Reading a Nanobody Interface on a Tetratricopeptide Repeat Protein

The target is a tetratricopeptide repeat protein from Gammaproteobacteria.

Target sequence: MDTIIKQAIELRKEAKYQESRDLLATLLDDEKYAAKAHLHIAWSYDNQGKEQQAIEHYVLSLSGVLSSVERFDALFGLASTYRSLGLYAEALSYFEQTK

Starting nanobody, numbered sequentially along the chain: QVQLVESGGRLVQTGGSLRLSCAASGDTSSIRAMGWFRQAPGKEREFVAAILVSSGSTYYADSVAGRFTISRDNAKNTVALQMNSLKPEDTAIYYCAALVLLSSTKAKWYWGQGTQVTVSS

Backbone model:
Amino acid sequence: MDTIIKQAIELRKEAKYQESRDLLATLLDDEKYAAKAHLHIAWSYDNQGKEQQAIEHYVLSLSGVLSSVERFDALFGLASTYRSLGLYAEALSYFEQTK
Amino acid sequence: QVQLVESGGRLVQTGGSLRLSCAASGDTSSIRAMGWFRQAPGKEREFVAAILVSSGSTYYADSVAGRFTISRDNAKNTVALQMNSLKPEDTAIYYCAALVLLSSTKAKWYWGQGTQVTVSS
């Protein structure tokens, strides 16, 4: 399963965003990995400037099982995405939760 | 609704080869990946192999990498698993599986009935 995440990261670096998300989708029906998969899907949408889709997946990742590092990454990503949309109150709220 | 029918499971000797096949029917338009899982007696179902519809890229569990090959016939919605260098630990019920997108954020694996593969020592 970590191999799937690693390969999805490489696909995103190559700007193969939909293929990366399709690969990550294979993990969404596995409760152990679904939250991590959502986090990487969110990053894929962020790299394309698709902020609303990214927010949706960050929120889903935070509702699942994440390590403390992954939870920090999800909160930071969510806050950063809100900031880029000009939603500064929401961004601040999530940045505060990274502490 | 997706229906999956596996075939090809049988008894083989250690070191032997076997080819499983699976046909998908019904509402196949939302299938994004097809694959194989297996369940040995007393164990949890485990991932074996998958192929993505969009790219044709293939992915394997470490335990079968280099021995098993997944392939797909796009025109017929069929997937096959070529299993070489079989070992007794490969003994399991093998399930064909299709990953269906239910929404932009949800996906679910649908399973066939399974086909028994038994590898004798």
């Amino acid at each position: 399963m970590d191999t799937i995440i690693k390969q999805a990261i490489e696909l995103r670096k190559e700007a193969k965003y939909q293929e990366s998300r399709d690969l990550l989708a294979t993990l969404l029906d596995d409760e152990k990995y679904a939250a991590k998969a959502h986090l990487h899907i969110a990053w894929s949408y962020d790299n394309q400037g698709k902020e609303q889709q990214a927010i949706e997946h960050y929120v889903l990742s935070l509702s699942g099982v994440l390590s403390s590092v992954e939870r920090f990454d999800a909160l930071f990503g969510l806050a950063s995405t809100y900031r880029s949309l000009g939603l500064y109150a929401e961004a601040l709220s999530y940045f505060e939760q990274t502490k | 609704q997706v229906q999956l029918v596996e075939s090809g499971g049988r008894l083989v000797q250690t070191g032997g080869s076997l080819r499983l096949s699976c046909a998908a029917s019904g509402d196949t338009s939302s299938i994004r990946a097809m694959g194989w899982f297996r369940q040995a007696p007393g164990k949890e179902r485990e991932f074996v192999a998958a192929i993505l519809v969009s790219s044709g890229s293939t992915y394997y569990a470490d335990s079968v990498a280099g021995r098993f090959t997944i392939s797909r016939d796009n025109a017929k919605n069929t997937v096959a698993l070529q299993m070489n260098s079989l070992k007794p630990e490969d003994t399991a019920i093998y399930y064909c599986a299709a990953l269906v997108l239910l929404s932009s954020t949800k996906a679910k694996w649908y399973w066939g009935q399974g086909t028994q593969v038994t590898v004798s020592s």

Both the interfaces and the binding effects described here are computed, the effects being predicted from model-built complexes rather than measured.

The first design carries one mutation, serine in place of Ala107, made in the parent sequence, which is always the best design so far. Ala107 lies in CDR3 and packs on the target's Leu28. Predicted binding is much weaker, so the parent sequence stays as it is. The model gives Ser107 no reliable placement; perhaps a polar hydroxyl suits Leu28 less well than alanine's small nonpolar side chain.

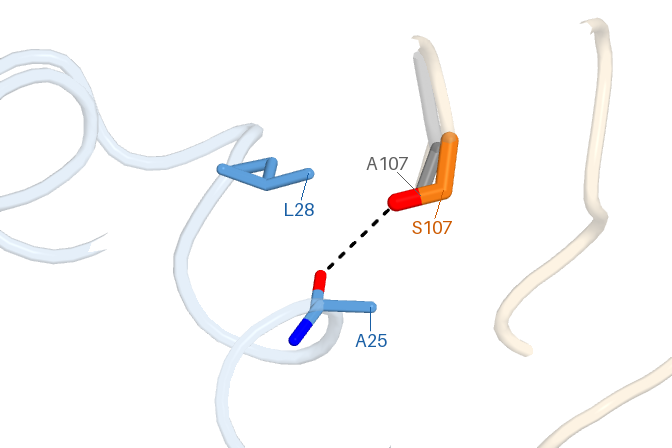
Close-up of serine in place of Ala107, with the old side chain gray, the new one orange, and the target's Ala25 and Leu28 blue. Only one of the repeated predictions is pictured each time, with dashes for its possible hydrogen bonds; only those that persist from model to model count as bonds in the text.

The second design combines lysine in place of Ser57, isoleucine in place of Leu101 and arginine in place of Ala107. Ser57, in CDR2, hydrogen-bonds to the target's Glu19. In CDR3, Leu101 only grazes Ala25, while Ala107 packs on Leu28. The modelled interface deteriorates badly, and the parent sequence is kept. No new contacts can be read with confidence. A charged arginine is probably a poor partner for Leu28, but the three mutations cannot be told apart.

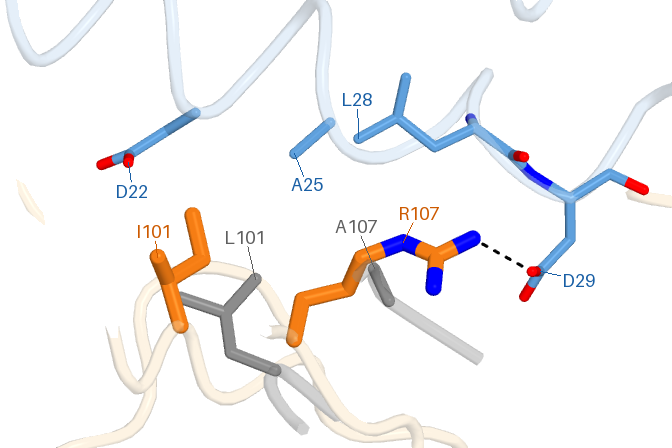
Close-up of arginine in place of Ala107 and isoleucine in place of Leu101, with the target's Asp22, Ala25, Leu28 and Asp29.

Next come methionine in place of Tyr59, aspartate in place of Thr105 and leucine in place of Ala107. Tyr59, in CDR2, packs on the target's Gln7 and Leu23; Thr105, in CDR3, packs on Glu56, His57 and Leu60; Ala107 packs on Leu28. This design comes out far behind the parent sequence in the prediction, which therefore stands. Its binding position is too uncertain to interpret. Methionine is nonpolar but lacks tyrosine's ring, which may matter, though any of the three could be responsible.

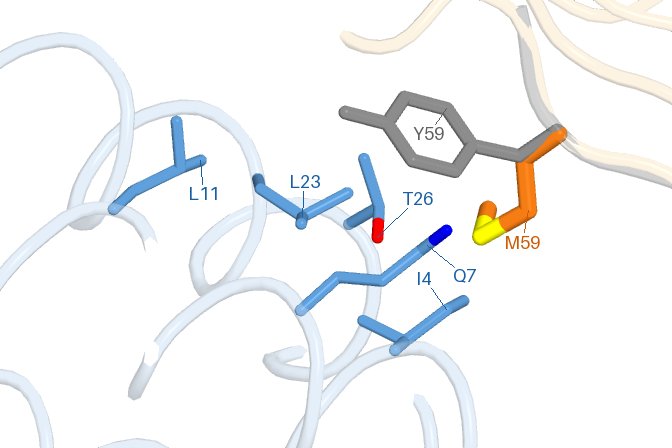
Close-up of methionine in place of Tyr59, laid onto the earlier design's pose, with the target's Ile4, Gln7, Leu11, Leu23 and Thr26.

Another design has histidine in place of Ser55, serine in place of Thr105 and aspartate in place of Trp109. Ser55, in CDR2, hydrogen-bonds to and packs on the target's Glu19, and Thr105 packs on Glu56, His57 and Leu60. Trp109, in CDR3, packs on Thr26; its side chain hydrogen-bonds to that residue's backbone, and its own backbone hydrogen-bonds to Asp29. Predicted binding is sharply reduced, leaving the parent sequence in place. The new contacts are unresolved. Aspartate cannot supply tryptophan's broad aromatic surface, a likely part of the loss, but the mutations are not separated.

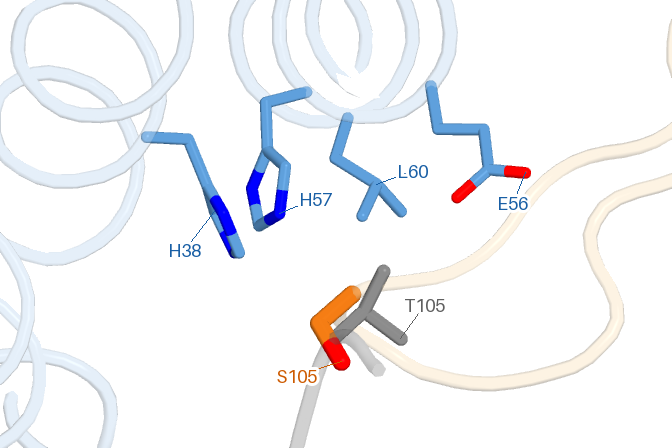
Close-up of serine in place of Thr105, with the target's His38, Glu56, His57 and Leu60.

Now aspartate in place of Thr105 is tried alone. The threonine packs on the target's Glu56, His57 and Leu60. Predicted binding is again much weaker than for the parent sequence, which is retained. The model does not place Asp105 dependably, but a negative charge near Glu56 would probably be repelled.

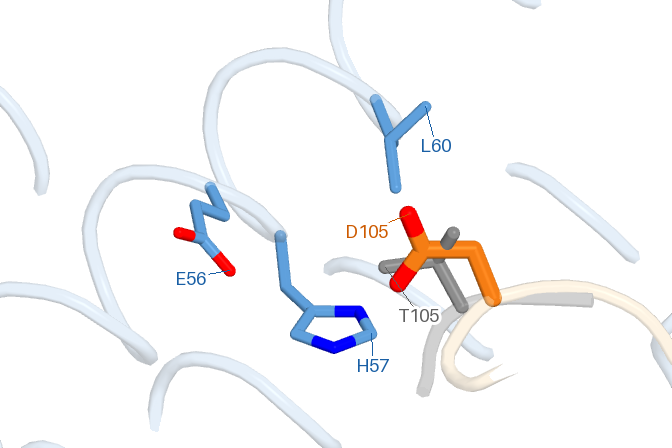
Close-up of aspartate in place of Thr105, with the target's Glu56, His57 and Leu60.

The following design carries only aspartate in place of Tyr59, the CDR2 residue that packs on the target's Gln7 and Leu23. In the prediction it falls far behind, and the parent sequence does not change. Where Asp59 would sit remains unclear. A small, charged side chain probably cannot replace the aromatic packing on Leu23.

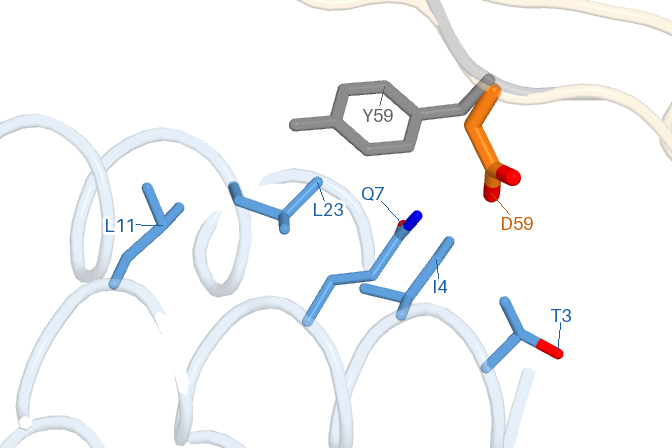
Close-up of aspartate in place of Tyr59, laid onto the earlier design's pose, with the target's Thr3, Ile4, Gln7, Leu11 and Leu23.

Three CDR2 mutations come together next: lysine in place of Ser54, aspartate in place of Ser55 and arginine in place of Ser57. Ser54 hydrogen-bonds to the target's Asp22, and both Ser55 and Ser57 hydrogen-bond to Glu19, with Ser55 also packing on it. The modelled interface deteriorates severely, so none of the three is carried forward. No trustworthy contacts emerge. Aspartate at 55 would set like charges together at Glu19, a plausible problem, but the effects of the two positive residues are not isolated.

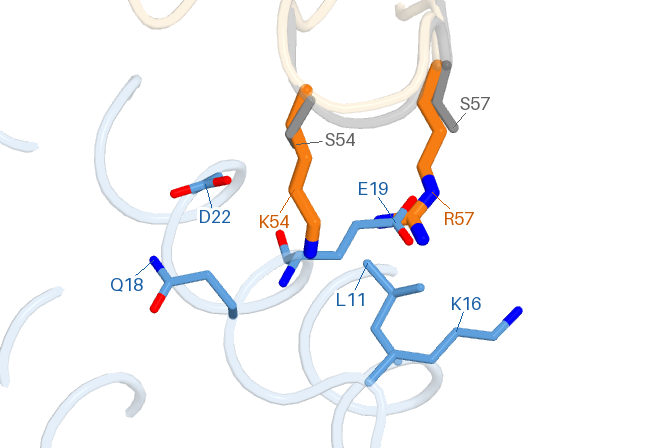
Close-up of arginine in place of Ser57 and lysine in place of Ser54, laid onto the earlier design's pose, with the target's Leu11, Lys16, Gln18, Glu19 and Asp22.

This design joins phenylalanine in place of Leu52, aspartate in place of Tyr59 and leucine in place of Ser104. Leu52, in CDR2, packs on the target's Leu23, as does Tyr59, which also packs on Gln7. Ser104, in CDR3, makes only slight contact with Glu56 and His57. Predicted binding is far weaker, and the parent sequence remains. The complex is not modelled reliably. Aspartate at 59 does similar harm alone, so it may be enough to explain the loss; the other two stay untested by this result.

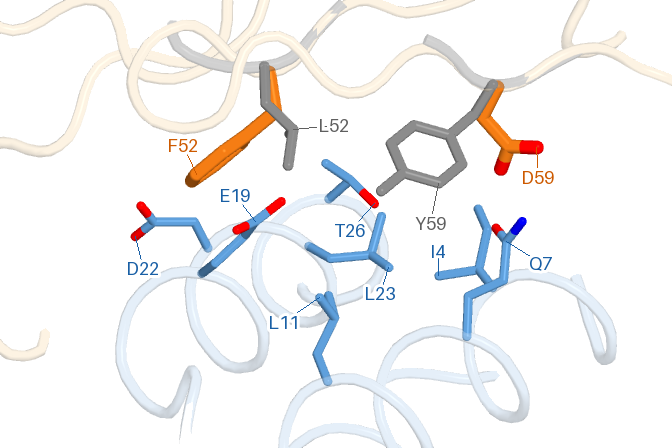
Close-up of phenylalanine in place of Leu52 and aspartate in place of Tyr59, laid onto the earlier design's pose, with the target's Ile4, Gln7, Leu11, Glu19, Asp22, Leu23 and Thr26.

The next set is serine in place of Arg32, valine in place of Met34 and arginine in place of Lys108. The first two positions lie in CDR1 and have no steady contact with the target; Lys108, in CDR3, packs on Asp29. This design comes out ahead in the prediction, and all three mutations enter the parent sequence. Arg108 still packs on Asp29, keeping a positive charge beside a negative one. Elsewhere, the binder's Glu44 gains a salt bridge with the target's Lys32, and Tyr59 gains a hydrogen bond to Glu19 while Ser55 loses its own. The gain belongs to the set, not to any one member.

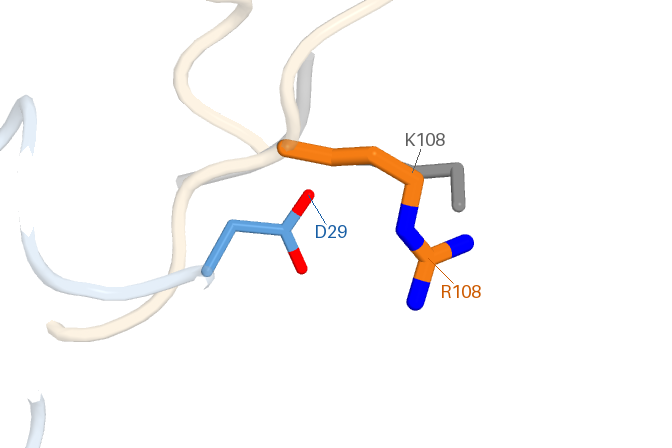
Close-up of arginine in place of Lys108, with the target's Asp29.

From this new parent sequence, the next design puts tryptophan in place of Arg108, which packs on the target's Asp29. Predicted binding is greatly reduced, and arginine is kept. The model finds no secure position for Trp108. Tryptophan is large but uncharged, so losing the positive charge near Asp29 is a likely reason.

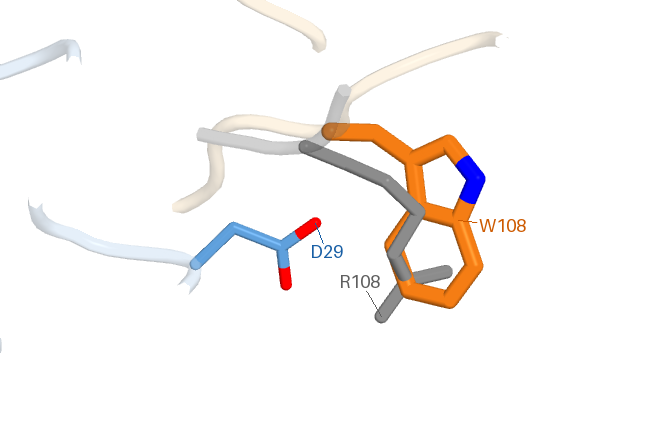
Close-up of tryptophan in place of Arg108, laid onto the earlier design's pose, with the target's Asp29.

Phenylalanine in place of Ser54, arginine in place of Tyr59 and histidine in place of Thr105 are combined next. Ser54 hydrogen-bonds to the target's Asp22; Tyr59 packs on Gln7 and Leu23 and hydrogen-bonds to Glu19; Thr105 packs on Glu56, His57 and Leu60. The design lands far behind the parent sequence in the prediction, so that sequence is unchanged. Its contacts cannot be trusted. Phenylalanine's side chain cannot hydrogen-bond to Asp22, which may contribute, but the shares of blame are unknown.

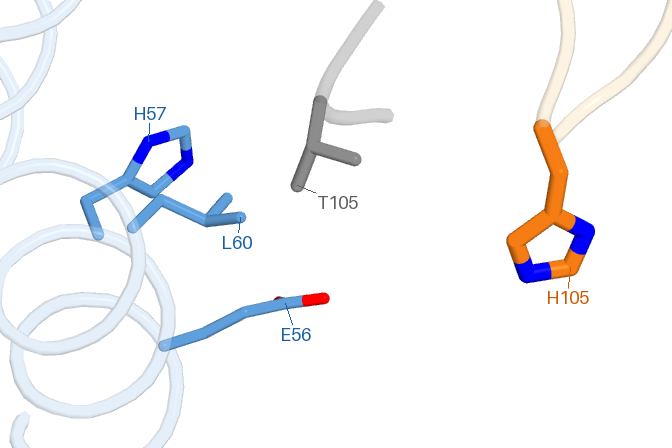
Close-up of histidine in place of Thr105, laid onto the earlier design's pose, with the target's Glu56, His57 and Leu60.

A single mutation follows: arginine in place of Ser54, the CDR2 residue that hydrogen-bonds to the target's Asp22. Predicted binding is stronger, and Arg54 joins the parent sequence. It forms a salt bridge with Asp22 and packs on Gln18. The opposite charges and the longer side chain offer a likely explanation.

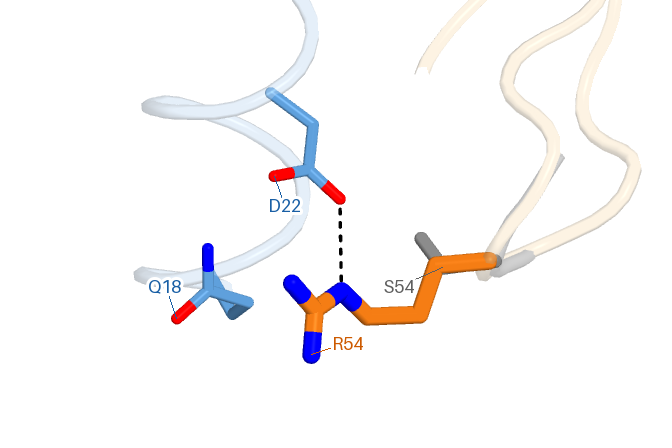
Close-up of arginine in place of Ser54, with the target's Gln18 and Asp22.

Next, leucine in place of Ala33 is joined by lysine in place of Ala107 and tyrosine in place of Arg108. Ala33, in CDR1, lightly touches the target's Thr26. Ala107 now has only slight contact with Ala25, Leu28 and Asp29, while Arg108 packs on Asp29. The modelled interface becomes much worse, and the parent sequence is retained. No settled arrangement appears. Tyrosine lacks arginine's positive charge, a possible cost near Asp29, but the trio cannot be untangled.

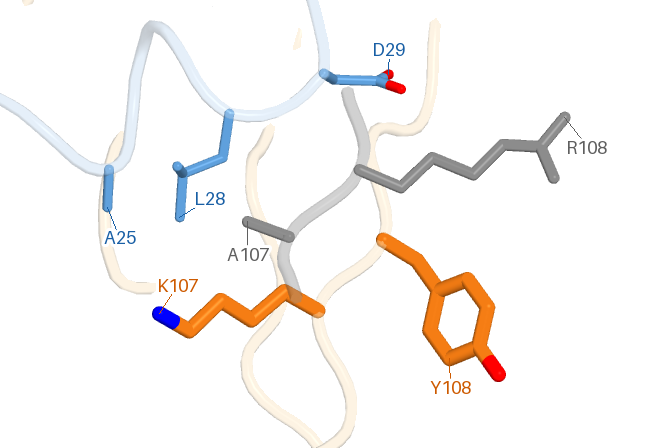
Close-up of lysine in place of Ala107 and tyrosine in place of Arg108, laid onto the earlier design's pose, with the target's Ala25, Leu28 and Asp29.

The design after that has glycine in place of Ser57, arginine in place of Val100 and leucine in place of Lys106. Ser57 hydrogen-bonds to the target's Glu19; Val100 and Lys106, both in CDR3, have no steady target contact. Predicted binding is improved, and all three mutations are carried forward. Gly57 merely brushes Glu19, and the new residues at 100 and 106 still have no steady contact. Ser55 regains a hydrogen bond to Glu19, and Tyr59 now also packs on Leu11. These gains may outweigh the lost one, but the contacts do not show which mutation matters.

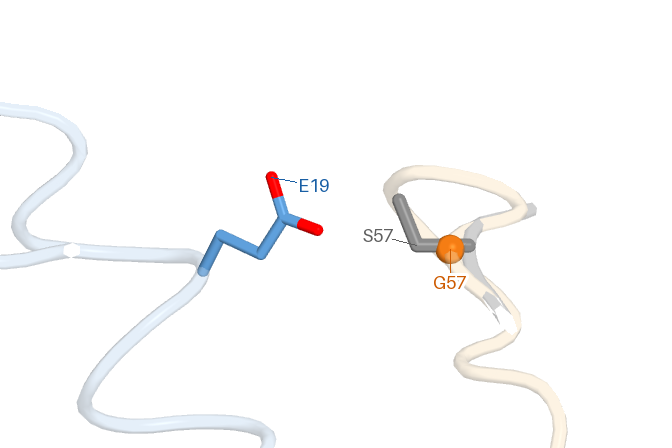
Close-up of glycine in place of Ser57, with the target's Glu19.

Phenylalanine in place of Leu52, phenylalanine in place of Thr105 and methionine in place of Arg108 make up the next design. Leu52 now packs on the target's Asp22 and Leu23, Thr105 on His57 and Leu60, and Arg108 touches Asp29 only lightly. Predicted binding is far weaker, so the parent sequence holds. The new side chains have no dependable positions. Two larger aromatic residues may fit poorly, though the mutations are not tested separately here.

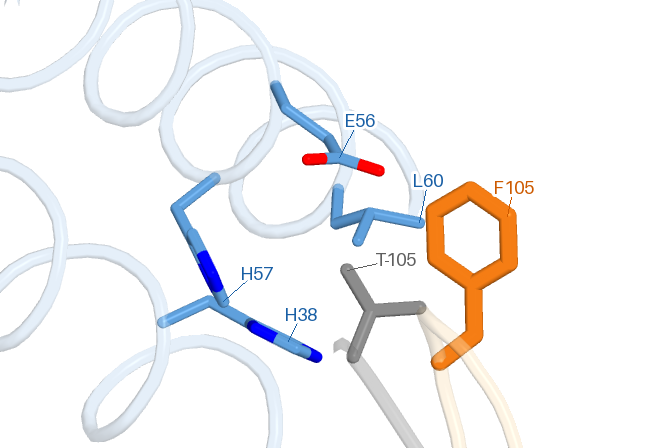
Close-up of phenylalanine in place of Thr105, laid onto the earlier design's pose, with the target's His38, Glu56, His57 and Leu60.

Another trio is isoleucine in place of Leu52, phenylalanine in place of Leu99 and arginine in place of Ala107. Leu52 packs on the target's Asp22 and Leu23. Leu99, in CDR3, packs on Ala25 and Thr26, and Ala107 has slight contact with Ala25, Leu28 and Asp29. In the prediction this design is far behind, and the parent sequence stays. The model does not resolve its interface. Arginine brings bulk and charge to a spot held by a small nonpolar residue, a possible but unproven cause.

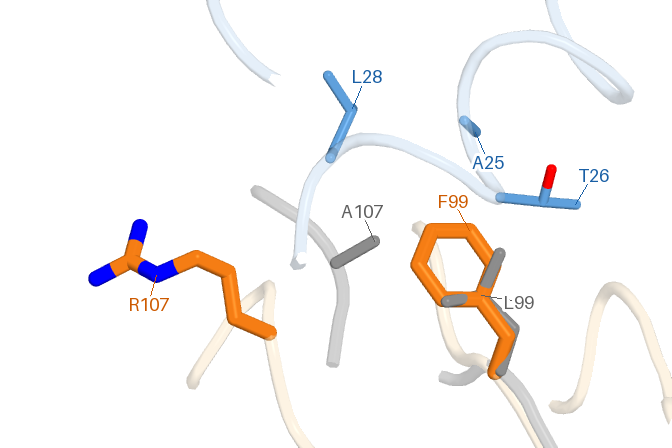
Close-up of arginine in place of Ala107 and phenylalanine in place of Leu99, laid onto the earlier design's pose, with the target's Ala25, Thr26 and Leu28.

Phenylalanine in place of Leu52 is then examined alone. The leucine packs on the target's Asp22 and Leu23. The modelled interface deteriorates greatly, and leucine is kept. Phe52 has no confident placement, but its larger ring probably does not fit where leucine does; being nonpolar is evidently not enough.

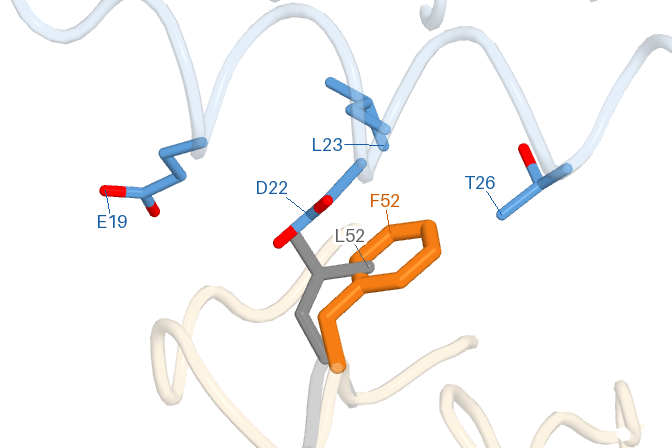
Close-up of phenylalanine in place of Leu52, laid onto the earlier design's pose, with the target's Glu19, Asp22, Leu23 and Thr26.

The next design brings methionine in place of Leu101, isoleucine in place of Ala107 and asparagine in place of Trp109. Leu101 makes slight contact with the target's Ala25, and Ala107 with Ala25, Leu28 and Asp29. Trp109 packs on Thr26, its side chain hydrogen-bonds to the Thr26 backbone, and its own backbone hydrogen-bonds to Asp29. Predicted binding is drastically reduced, and the parent sequence is not altered. The resulting contacts are undefined. Asparagine lacks tryptophan's aromatic surface, a probable but not isolated cause.

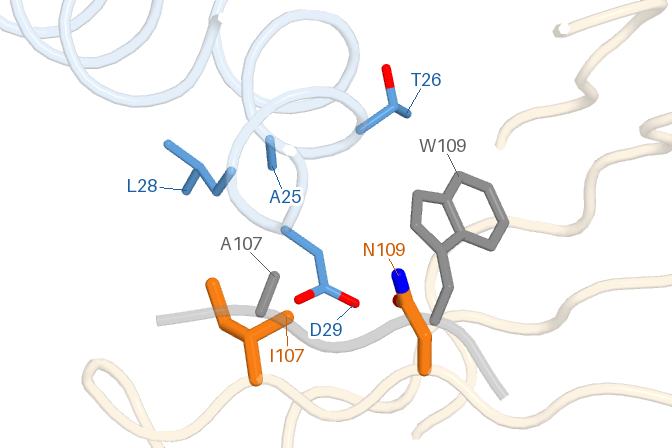
Close-up of asparagine in place of Trp109 and isoleucine in place of Ala107, laid onto the earlier design's pose, with the target's Ala25, Thr26, Leu28 and Asp29.

The overall best is therefore the parent sequence that gained Gly57, Arg100 and Leu106, on top of Arg54 and the earlier Ser32, Val34 and Arg108. Its predicted binding is far stronger than that of the starting nanobody.

Final nanobody sequence: QVQLVESGGRLVQTGGSLRLSCAASGDTSSISAVGWFRQAPGKEREFVAAILVRSGGTYYADSVAGRFTISRDNAKNTVALQMNSLKPEDTAIYYCAALRLLSSTLARWYWGQGTQVTVSS

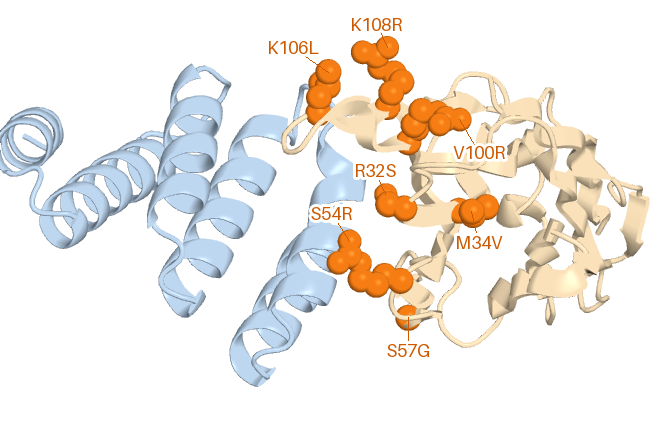
The whole final complex, with the target pale blue, the binder pale orange, and the side chains that differ from the start shown as orange spheres.

For this target, the predictions favor a nonpolar and aromatic core edged with matching charge. In CDR2, Leu52 packs on the target's Asp22 and Leu23, and phenylalanine is a poor substitute even alone. Tyr59 combines packing on Gln7, Leu11 and Leu23 with a hydrogen bond to Glu19; aspartate fails there alone. Position 54 favors arginine, which pairs with Asp22, while Ser55 serves Glu19 as a small polar residue. In CDR3, Leu99 and Trp109 cover the region around Thr26, though their replacements were tried only in company. Thr105 packs on His57 and Leu60, and a negative charge there, near Glu56, is best avoided. Position 107 favors a small alanine: even serine alone is predicted to be costly, and the bulkier choices failed only within groups. Position 108 favors a positive residue near Asp29 over tryptophan. The framework also contributes, with Phe47 packing on Met1 and Ile4, and Asp62 packing on and hydrogen-bonding to Thr3. The benefits of the mutations at 32, 34, 57, 100, 106 and 108 remain shared within their groups, so none should be taken as a proven improvement by itself.